The target is an HK97 gp10 family phage protein from Bacillaceae.

Target sequence: MSLVLEVLGVDEQQFIGIVRNCREAIHKSVNYTAQNTLARVKINAPKDHGRLAGSFQLHKDDDLTYRVFTKVKYALMVNNGTGEFGPNKRPITPKNGEYLVFNIGSRTIFTKEVKGQKPNPYIDTSIDETKTRLQEFIEKSIQEVA

Starting minibinder: DEEKEEIAEEIQETIVKGLLQILKEIISDKDLTFNVKEAEEKFEKYLKKKYKNKGFIKILAKAFKEFYDED

Co-folded model of the target and the binder:
């Protein structure tokens, strides 16, 4: 180990510094990526679902894990679509019984199926937007720890 | 001294390229979870694969793992 460092012309203190800076740059890059992803999903979430956009939070578990998180159960359904427009590409049909039953105001509607909702891929868009900035975050992180 | 600067530039280029690939992989999972240890482990593997026969990169990958394992 020490002999190889001498052949490369790198002293031990410089080597330790490079490794420490690299780990710090990785940590900062992950943090910037997570924060930007949060910002983009809040901006891109459908506006007529203000609860969805406002529900996204950045959770930091044990200082090593960043999660863009929401308690809103239908967040993925909005992104992926449902029924004919969703991943299974089949109408929404009753699981038990012959009819889906809906209440719209004071009316009760019986139907054998519904088509579903078209995808609004706001999560995918947010990921794509964040991908375009990854190099920026990495370079900024390296500069900050140098 | 110019040899040290060329080595430092190569190391920085390796870090940028490796991190870019790793962050692209992590964000593509769409579970929106960004784990620093996972990123470090993937980066170590990247260094080992890309520069398996280059002595100084191999040393960096080992030293990086030793810092990680001391947690």
């Amino acid at each position: 180990m020490s002999l190889v460092l001498e052949v490369l012309g790198v002293d031990e203190q410089q080597f330790i510094g490079i490794v420490r800076n690299c780990r710090e740059a990785i940590h900062k890059s992950v943090n910037y990526t997570a924060q930007n992803t949060l910002a983009r999903v809040k901006i891109n979430a459908p506006k007529d679902h203000g609860r969805l956009a406002g529900s996204f939070q950045l959770h930091k578990d044990d200082d090593l894990t960043y999660r863009v998180f929401t308690k809103v159960k239908y967040a993925l359904m909005v992104n992926n679509g449902t029924g004919e427009f969703g991943p299974n590409k089949r109408p929404i049909t009753p699981k038990n019984g012959e009819y889906l039953v809906f209440n719209i105001g004071s009316r009760t509607i019986f139907t054998k199926e519904v088509k579903g909702q078209k995808p609004n891929p706001y999560i995918d868009t947010s990921i794509d937007e964040t991908k375009t900035r990854l190099q920026e975050f990495i370079e900024k992180s390296i500069q900050e720890v140098a | 001294d110019e040899e040290k600067e060329e080595i430092a530039e190569e190391i920085q280029e390796t870090i940028v390229k490796g991190l870019l690939q790793i962050l692209k992989e992590i964000i593509s999972d769409k579970d929106l979870t960004f784990n620093v240890k996972e990123a470090e482990e993937k980066f170590e593997k990247y260094l080992k694969k890309k520069y398996k026969n280059k002595g100084f990169i191999k040393i960096l990958a080992k030293a990086f793992k030793e810092f990680y394992d001391e947690d």

All structures and binding effects described here are computed predictions, not experimental measurements.

The first variant is V36Q+E40D+F43I+F64M. Binder V36 touches target H27, V30 and L64, E40 forms a salt bridge with target R23, and both phenylalanines meet target C22 and I26. The prediction is that these mutations greatly weaken binding. Q36 and D40 hydrogen-bond to target H27, but the bridge disappears, I43 keeps only target I26, and M64 makes no lasting contact. The new bonds probably cannot repay the lost charge pair and aromatic packing.

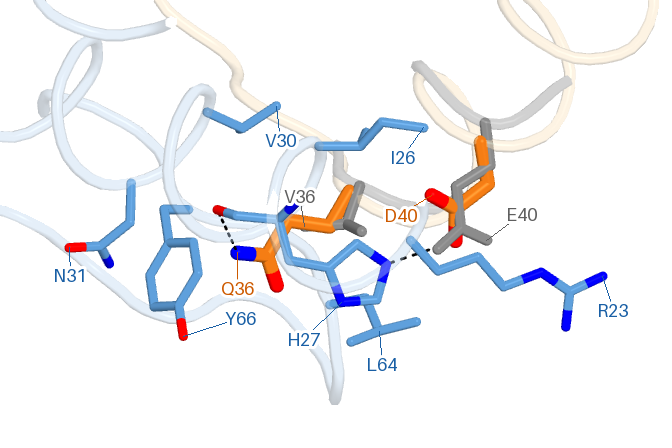
V36Q+E40D near target R23, H27 and V30, with old side chains gray, new ones orange and target residues blue. These views use one predicted model apiece and draw its polar contacts as dashes; only those that persist from model to model count as bonds in the text.

In L23E+L32P+F56Y+D71G, binder L23 starts against target S29, L134 and I138, L32 shares a backbone hydrogen bond with target V68, F56 touches target L8, and D71 is free. Against the starting design, predicted binding is far weaker. No reliable complex emerges. Glutamate would bury a charge, and proline lacks a backbone NH for strand pairing.

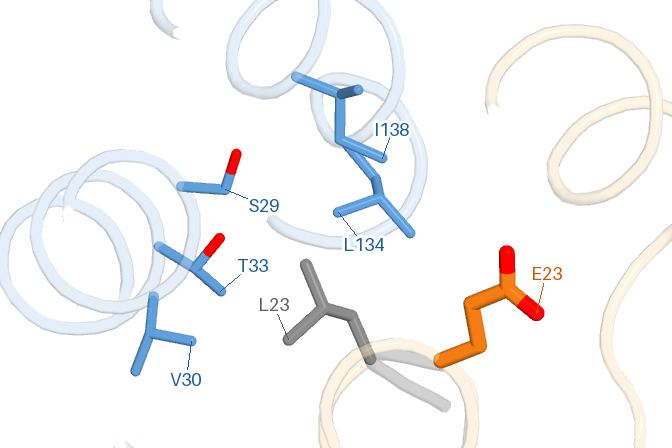
L23E near target S29, L134 and I138.

F34Y+K37R+A63S alters the binder's short strand, where F34 rests on target T33, A34 and T37 and pairs with Y66. Binder K37 grazes target L64, and A63 touches target F15. Of variant and starting design, neither is predicted to bind better. Y34 keeps the pairing and hydrogen-bonds to target T37, suggesting room for a hydroxyl.

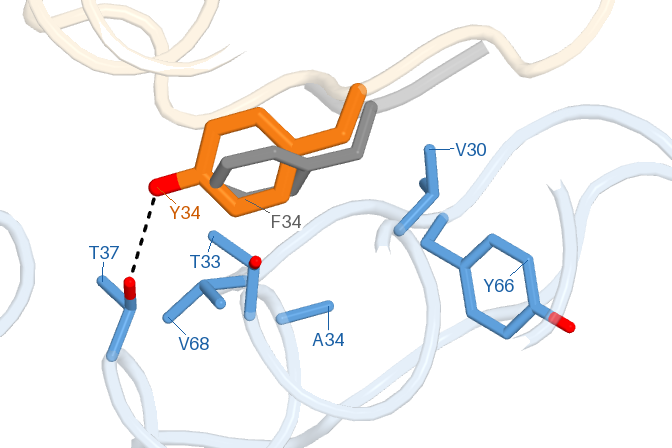
F34Y beside target T33, A34, T37 and Y66.

L19Y+K30D+F34Y repeats that strand mutation, also replacing L19, which contacts target I26 and I138, and K30, which bridges to target D124. Adding these should make binding much weaker. The model finds no dependable placement. Since Y34 was tolerated, suspicion falls on crowding by Y19 or repulsion between D30 and target D124.

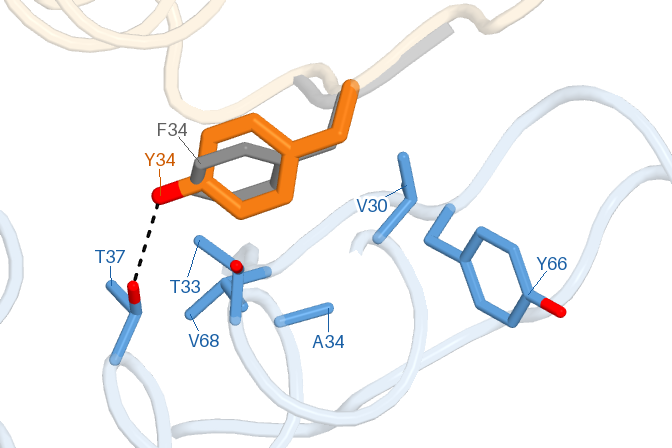
F34Y with target V30, T37 and Y66.

Next comes L20Q+I27F+E40L+L60F. Binder L20 lies on target L134, Q135 and I138, I27 on target I127, T130 and K131, and L60 on target F15, while E40 bridges to target R23. With these introduced, predicted affinity falls. Both new rings gain neighbors, but Q20 barely reaches the target, the bridge goes, and binder S28 loses its hydrogen bond to target K131. The losses apparently dominate.

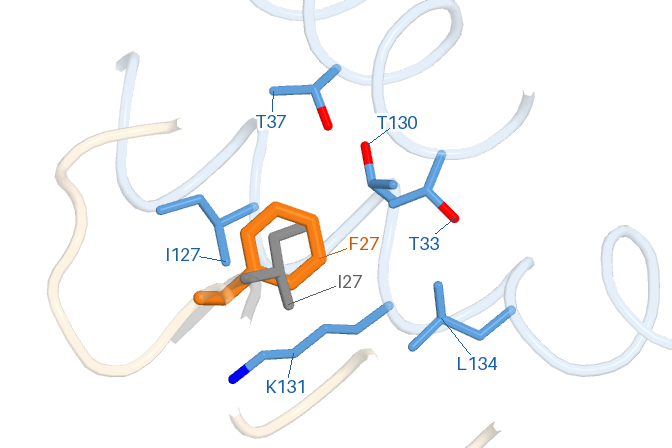
I27F among target T33, I127, T130 and K131.

I27T+F56Y+L60R+Y68L revisits the binder residues facing target I127, L8 and F15, and replaces Y68, which brushes target R23. Put simply, the binder is expected to stick about as before. It shifts position, T27 retains target T130 and K131, and the other three hold no steady contact. The contacts do not explain this tolerance.

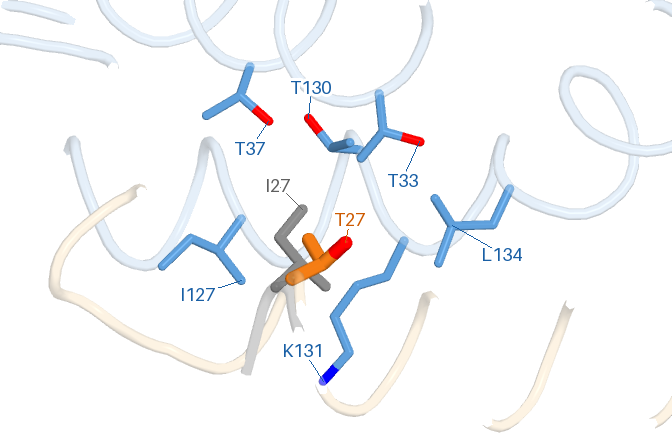
I27T near target I127, T130 and K131.

L23E+K30I+V36I changes the binder leucine against target L134 and I138, the lysine paired with target D124, and the valine on target V30. The forecast is much weaker binding. No credible arrangement is found, as in the other E23 variant. Buried charge is again plausible, though the salt bridge is also forfeited.

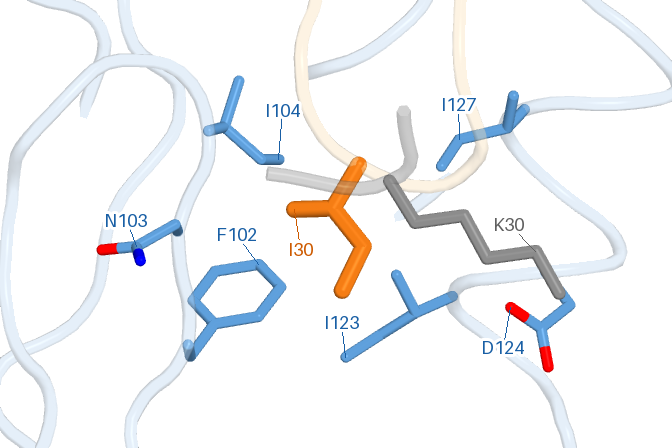
K30I near target I123, D124 and I127.

In V16R+L19I+N35S+L60F, binder V16 initially touches target Q135 and I138, L19 touches target I26 and I138, N35 hydrogen-bonds to target T65, and L60 meets target F15. Compared with the starting design, modelled binding is stronger. R16 forms a salt bridge with target E139, I19 adds target A25, and F60 spreads across target F15, I18, V19 and C22. Charge pairing and fuller packing may both contribute. All four mutations are carried forward.

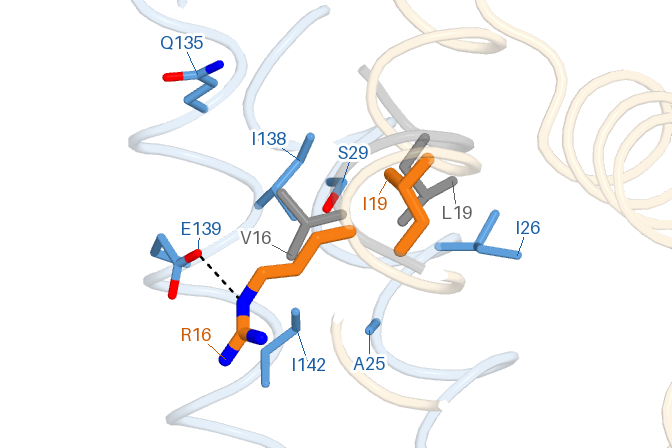
L19I+V16R near target A25, I26, I138 and E139.

L32I+S35A+E40L+Y68K replaces binder L32, lodged against target V68, I123 and I127, S35 on target T65, and two partners of target R23. Of the two designs, the predicted better binder is by far the best design so far. The variant has no trustworthy fit. Branching near the backbone may hinder I32, while losing E40 and adding K68 could disfavor the target arginine.

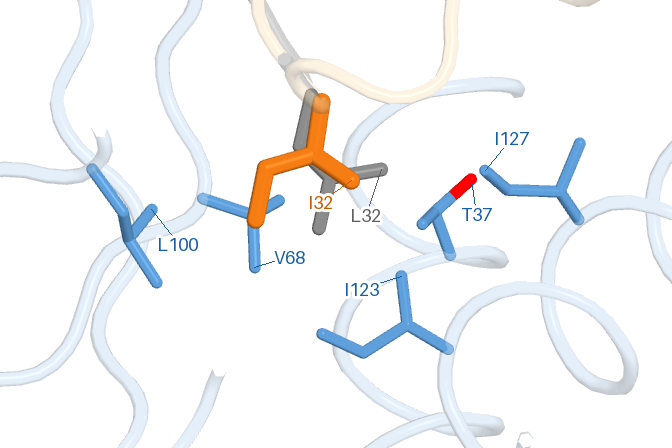
L32I beside target V68, I123 and I127.

L32I+F34V+A39L+Y68E changes both binder residues paired with target V68 and Y66, plus A39, which skims target I26 and V30, and Y68 on target R23. These should make binding far weaker. The complex cannot be placed with confidence. Isoleucine is suspect again, but valine also probably underfills the ring's site.

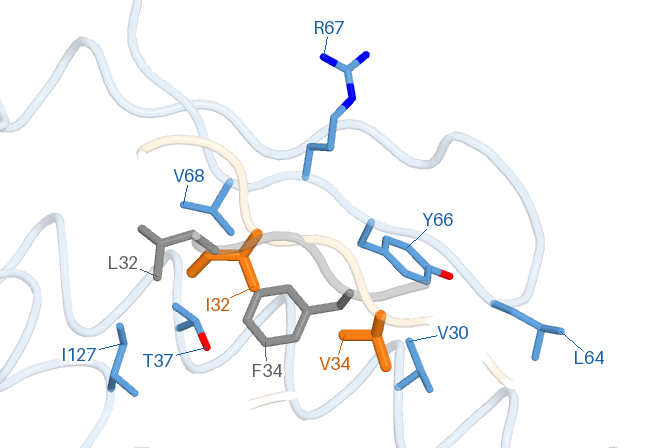
F34V+L32I near target T37, Y66 and V68.

S28L+L32M+F56Y+Y68F alters the binder's hydrogen bond to target K131 and its packing on target V68, L8, F15 and R23. With these in place, computed affinity holds about steady. L28 loses the hydrogen bond, which seems dispensable. M32 preserves the backbone pairing and touches target T37, V68 and I123, perhaps because flexible methionine can mimic leucine.

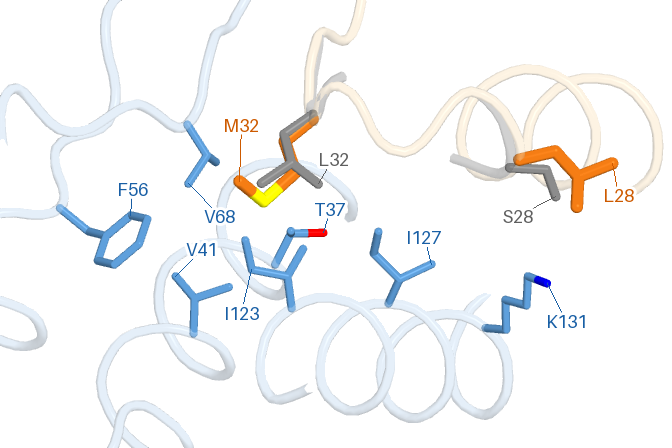
L32M+S28L near target T37, V68, I123 and K131.

In I7M+I19L+F56A, binder I7 barely meets target L8, I19 covers target A25, I26 and I138, and F56 touches target L8 and F15. In short, the binder should hold on much as before. L19 gives up target A25 and A56 loses contact, suggesting that neither interaction is essential.

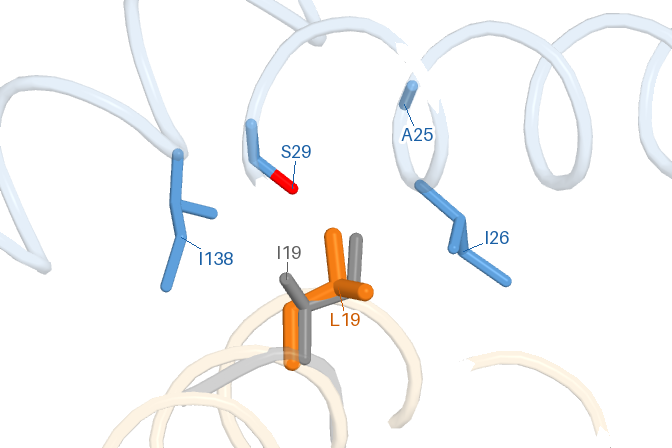
I19L beside target A25, I26 and I138.

A8L+L20K+I59L+Y68I replaces binder A8, which has no steady partner, L20 on target L134, Q135 and I138, I59 on target V4 and F15, and Y68 on target R23. The expectation is that this strengthens binding. L59 additionally reaches target S2 and L5, L8 grazes target Q14 and I18, and binder D71 gains a salt bridge to target R23. These gains may outweigh K20 retaining only target I138. This becomes the best design so far.

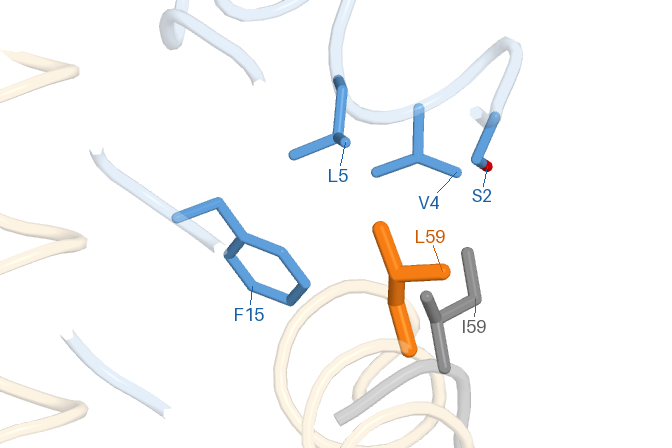
I59L among target S2, V4, L5 and F15.

F34D+F56Y+L59A removes the binder ring on target T33, A34 and T37 and alters two residues packed around target L5 and F15. Relative to the best design so far, predicted binding is much weaker. No convincing complex forms. Y56 was tolerated earlier, so a charge in the ring's site or lost packing at 59 is the likelier cause.

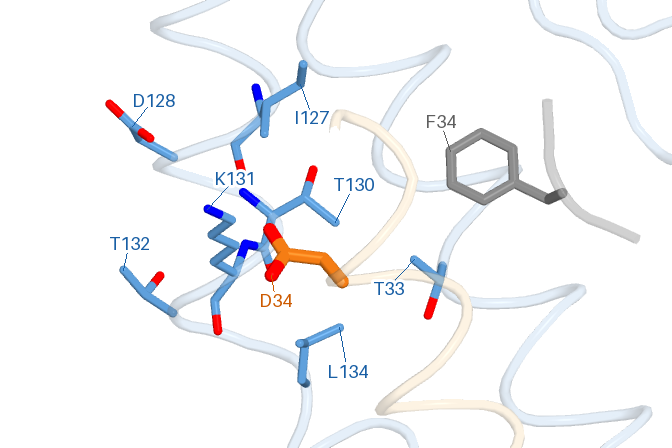
F34D, with the variant laid onto the earlier design's pose, and target T33, I127 and K131.

In D1M+I27L+F67Q, binder D1 is free, I27 touches target I127, T130 and K131, and F67 meets target V19, R20 and R23. Between this and the best design so far, the model favors the variant as the tighter binder. L27 adds target T33 and L134, Q67 contacts target V19 and R23, and M1 remains free. Leucine may fit the space better, although its effect is not isolated. All three mutations are kept.

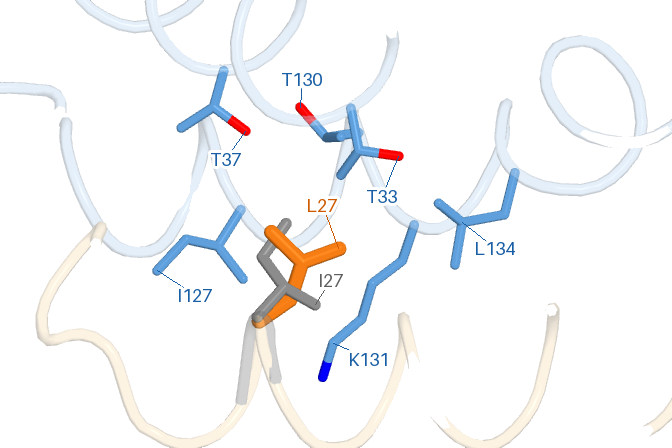
I27L among target T33, I127, T130, K131 and L134.

L27K+V36W+A39L+E40P replaces that binder leucine, V36 on target H27, V30 and L64, A39 near target I26, and E40, bridged to target R23. These should loosen binding greatly. K27 only skims the target, W36 loses packing on target H27 and L64, and the bridge vanishes. Lysine near target K131, an oversized ring and a helix-disrupting proline could each contribute.

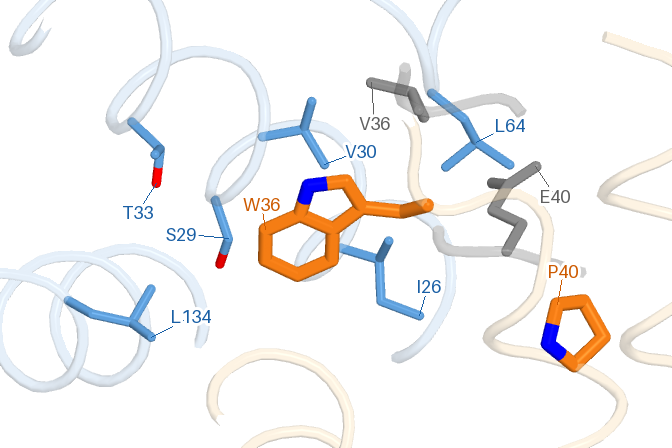
V36W+E40P near target I26, V30 and L64, with the old binder laid onto the new pose.

L32E+T33Y+F56T alters binder L32 against target V68, I123 and I127, T33, lightly touching target T65 to R67, and F56 on target L8. With these introduced, predicted affinity drops sharply. No reliable binding geometry remains. Because position 56 tolerated alanine, charge in the leucine's hydrophobic site is a likelier explanation, though Y33 may share responsibility.

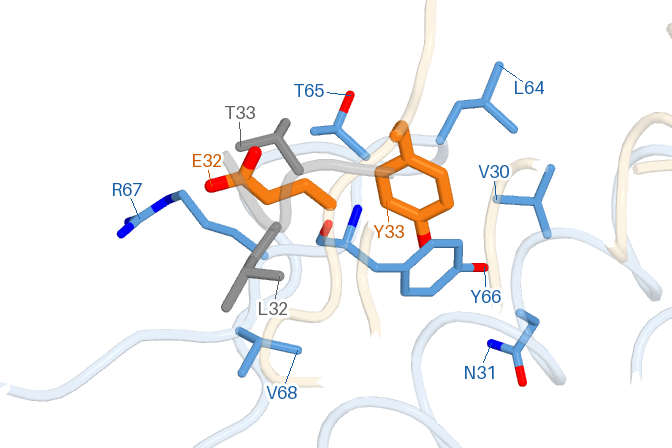
L32E+T33Y near target T65, Y66, R67 and V68, with the variant laid onto the earlier design's pose.

The overall best design combines V16R+L19I+N35S+L60F, A8L+L20K+I59L+Y68I and D1M+I27L+F67Q. It is predicted to bind far better than the start, with a confidently modelled interface.

Final sequence: MEEKEEILEEIQETIRKGIKQILKEILSDKDLTFSVKEAEEKFEKYLKKKYKNKGFIKLFAKAFKEQIDED

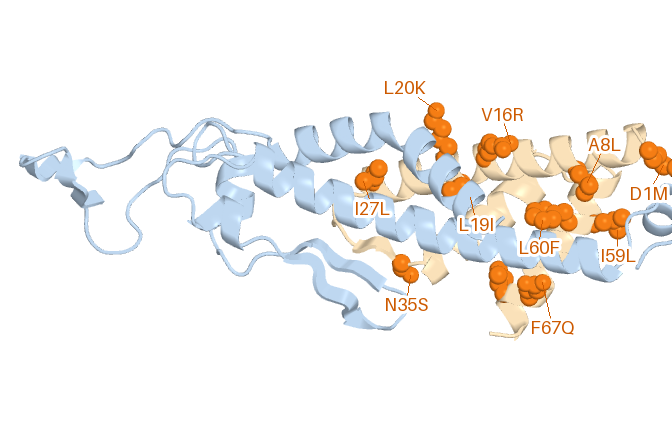
The final complex, with the target pale blue, the binder pale orange and side chains differing from the start as orange spheres.

The predictions favor hydrophobic packing along the target's helices, joined to backbone pairing with target L64, Y66 and V68. On the binder, that means leucine or isoleucine at 19, leucine at 23 and 27, leucine or methionine at 32, phenylalanine or tyrosine at 34, and valine at 36. The best design also sets F43, L59, F60 and F64 against the target surface from F15 to I26. Around this core, the predictions favor complementary charges, with binder R16 facing target E139, K30 facing target D124, and E40 and D71 facing target R23. Binder positions 28, 56 and 68 appear more forgiving.

Since mutations always came in groups, individual penalties remain inferences. The predictions argue against acidic residues at binder positions 23, 32 and 34, proline or isoleucine at 32, bulky residues at 19 or 36, and giving up the salt bridges at 30 and 40.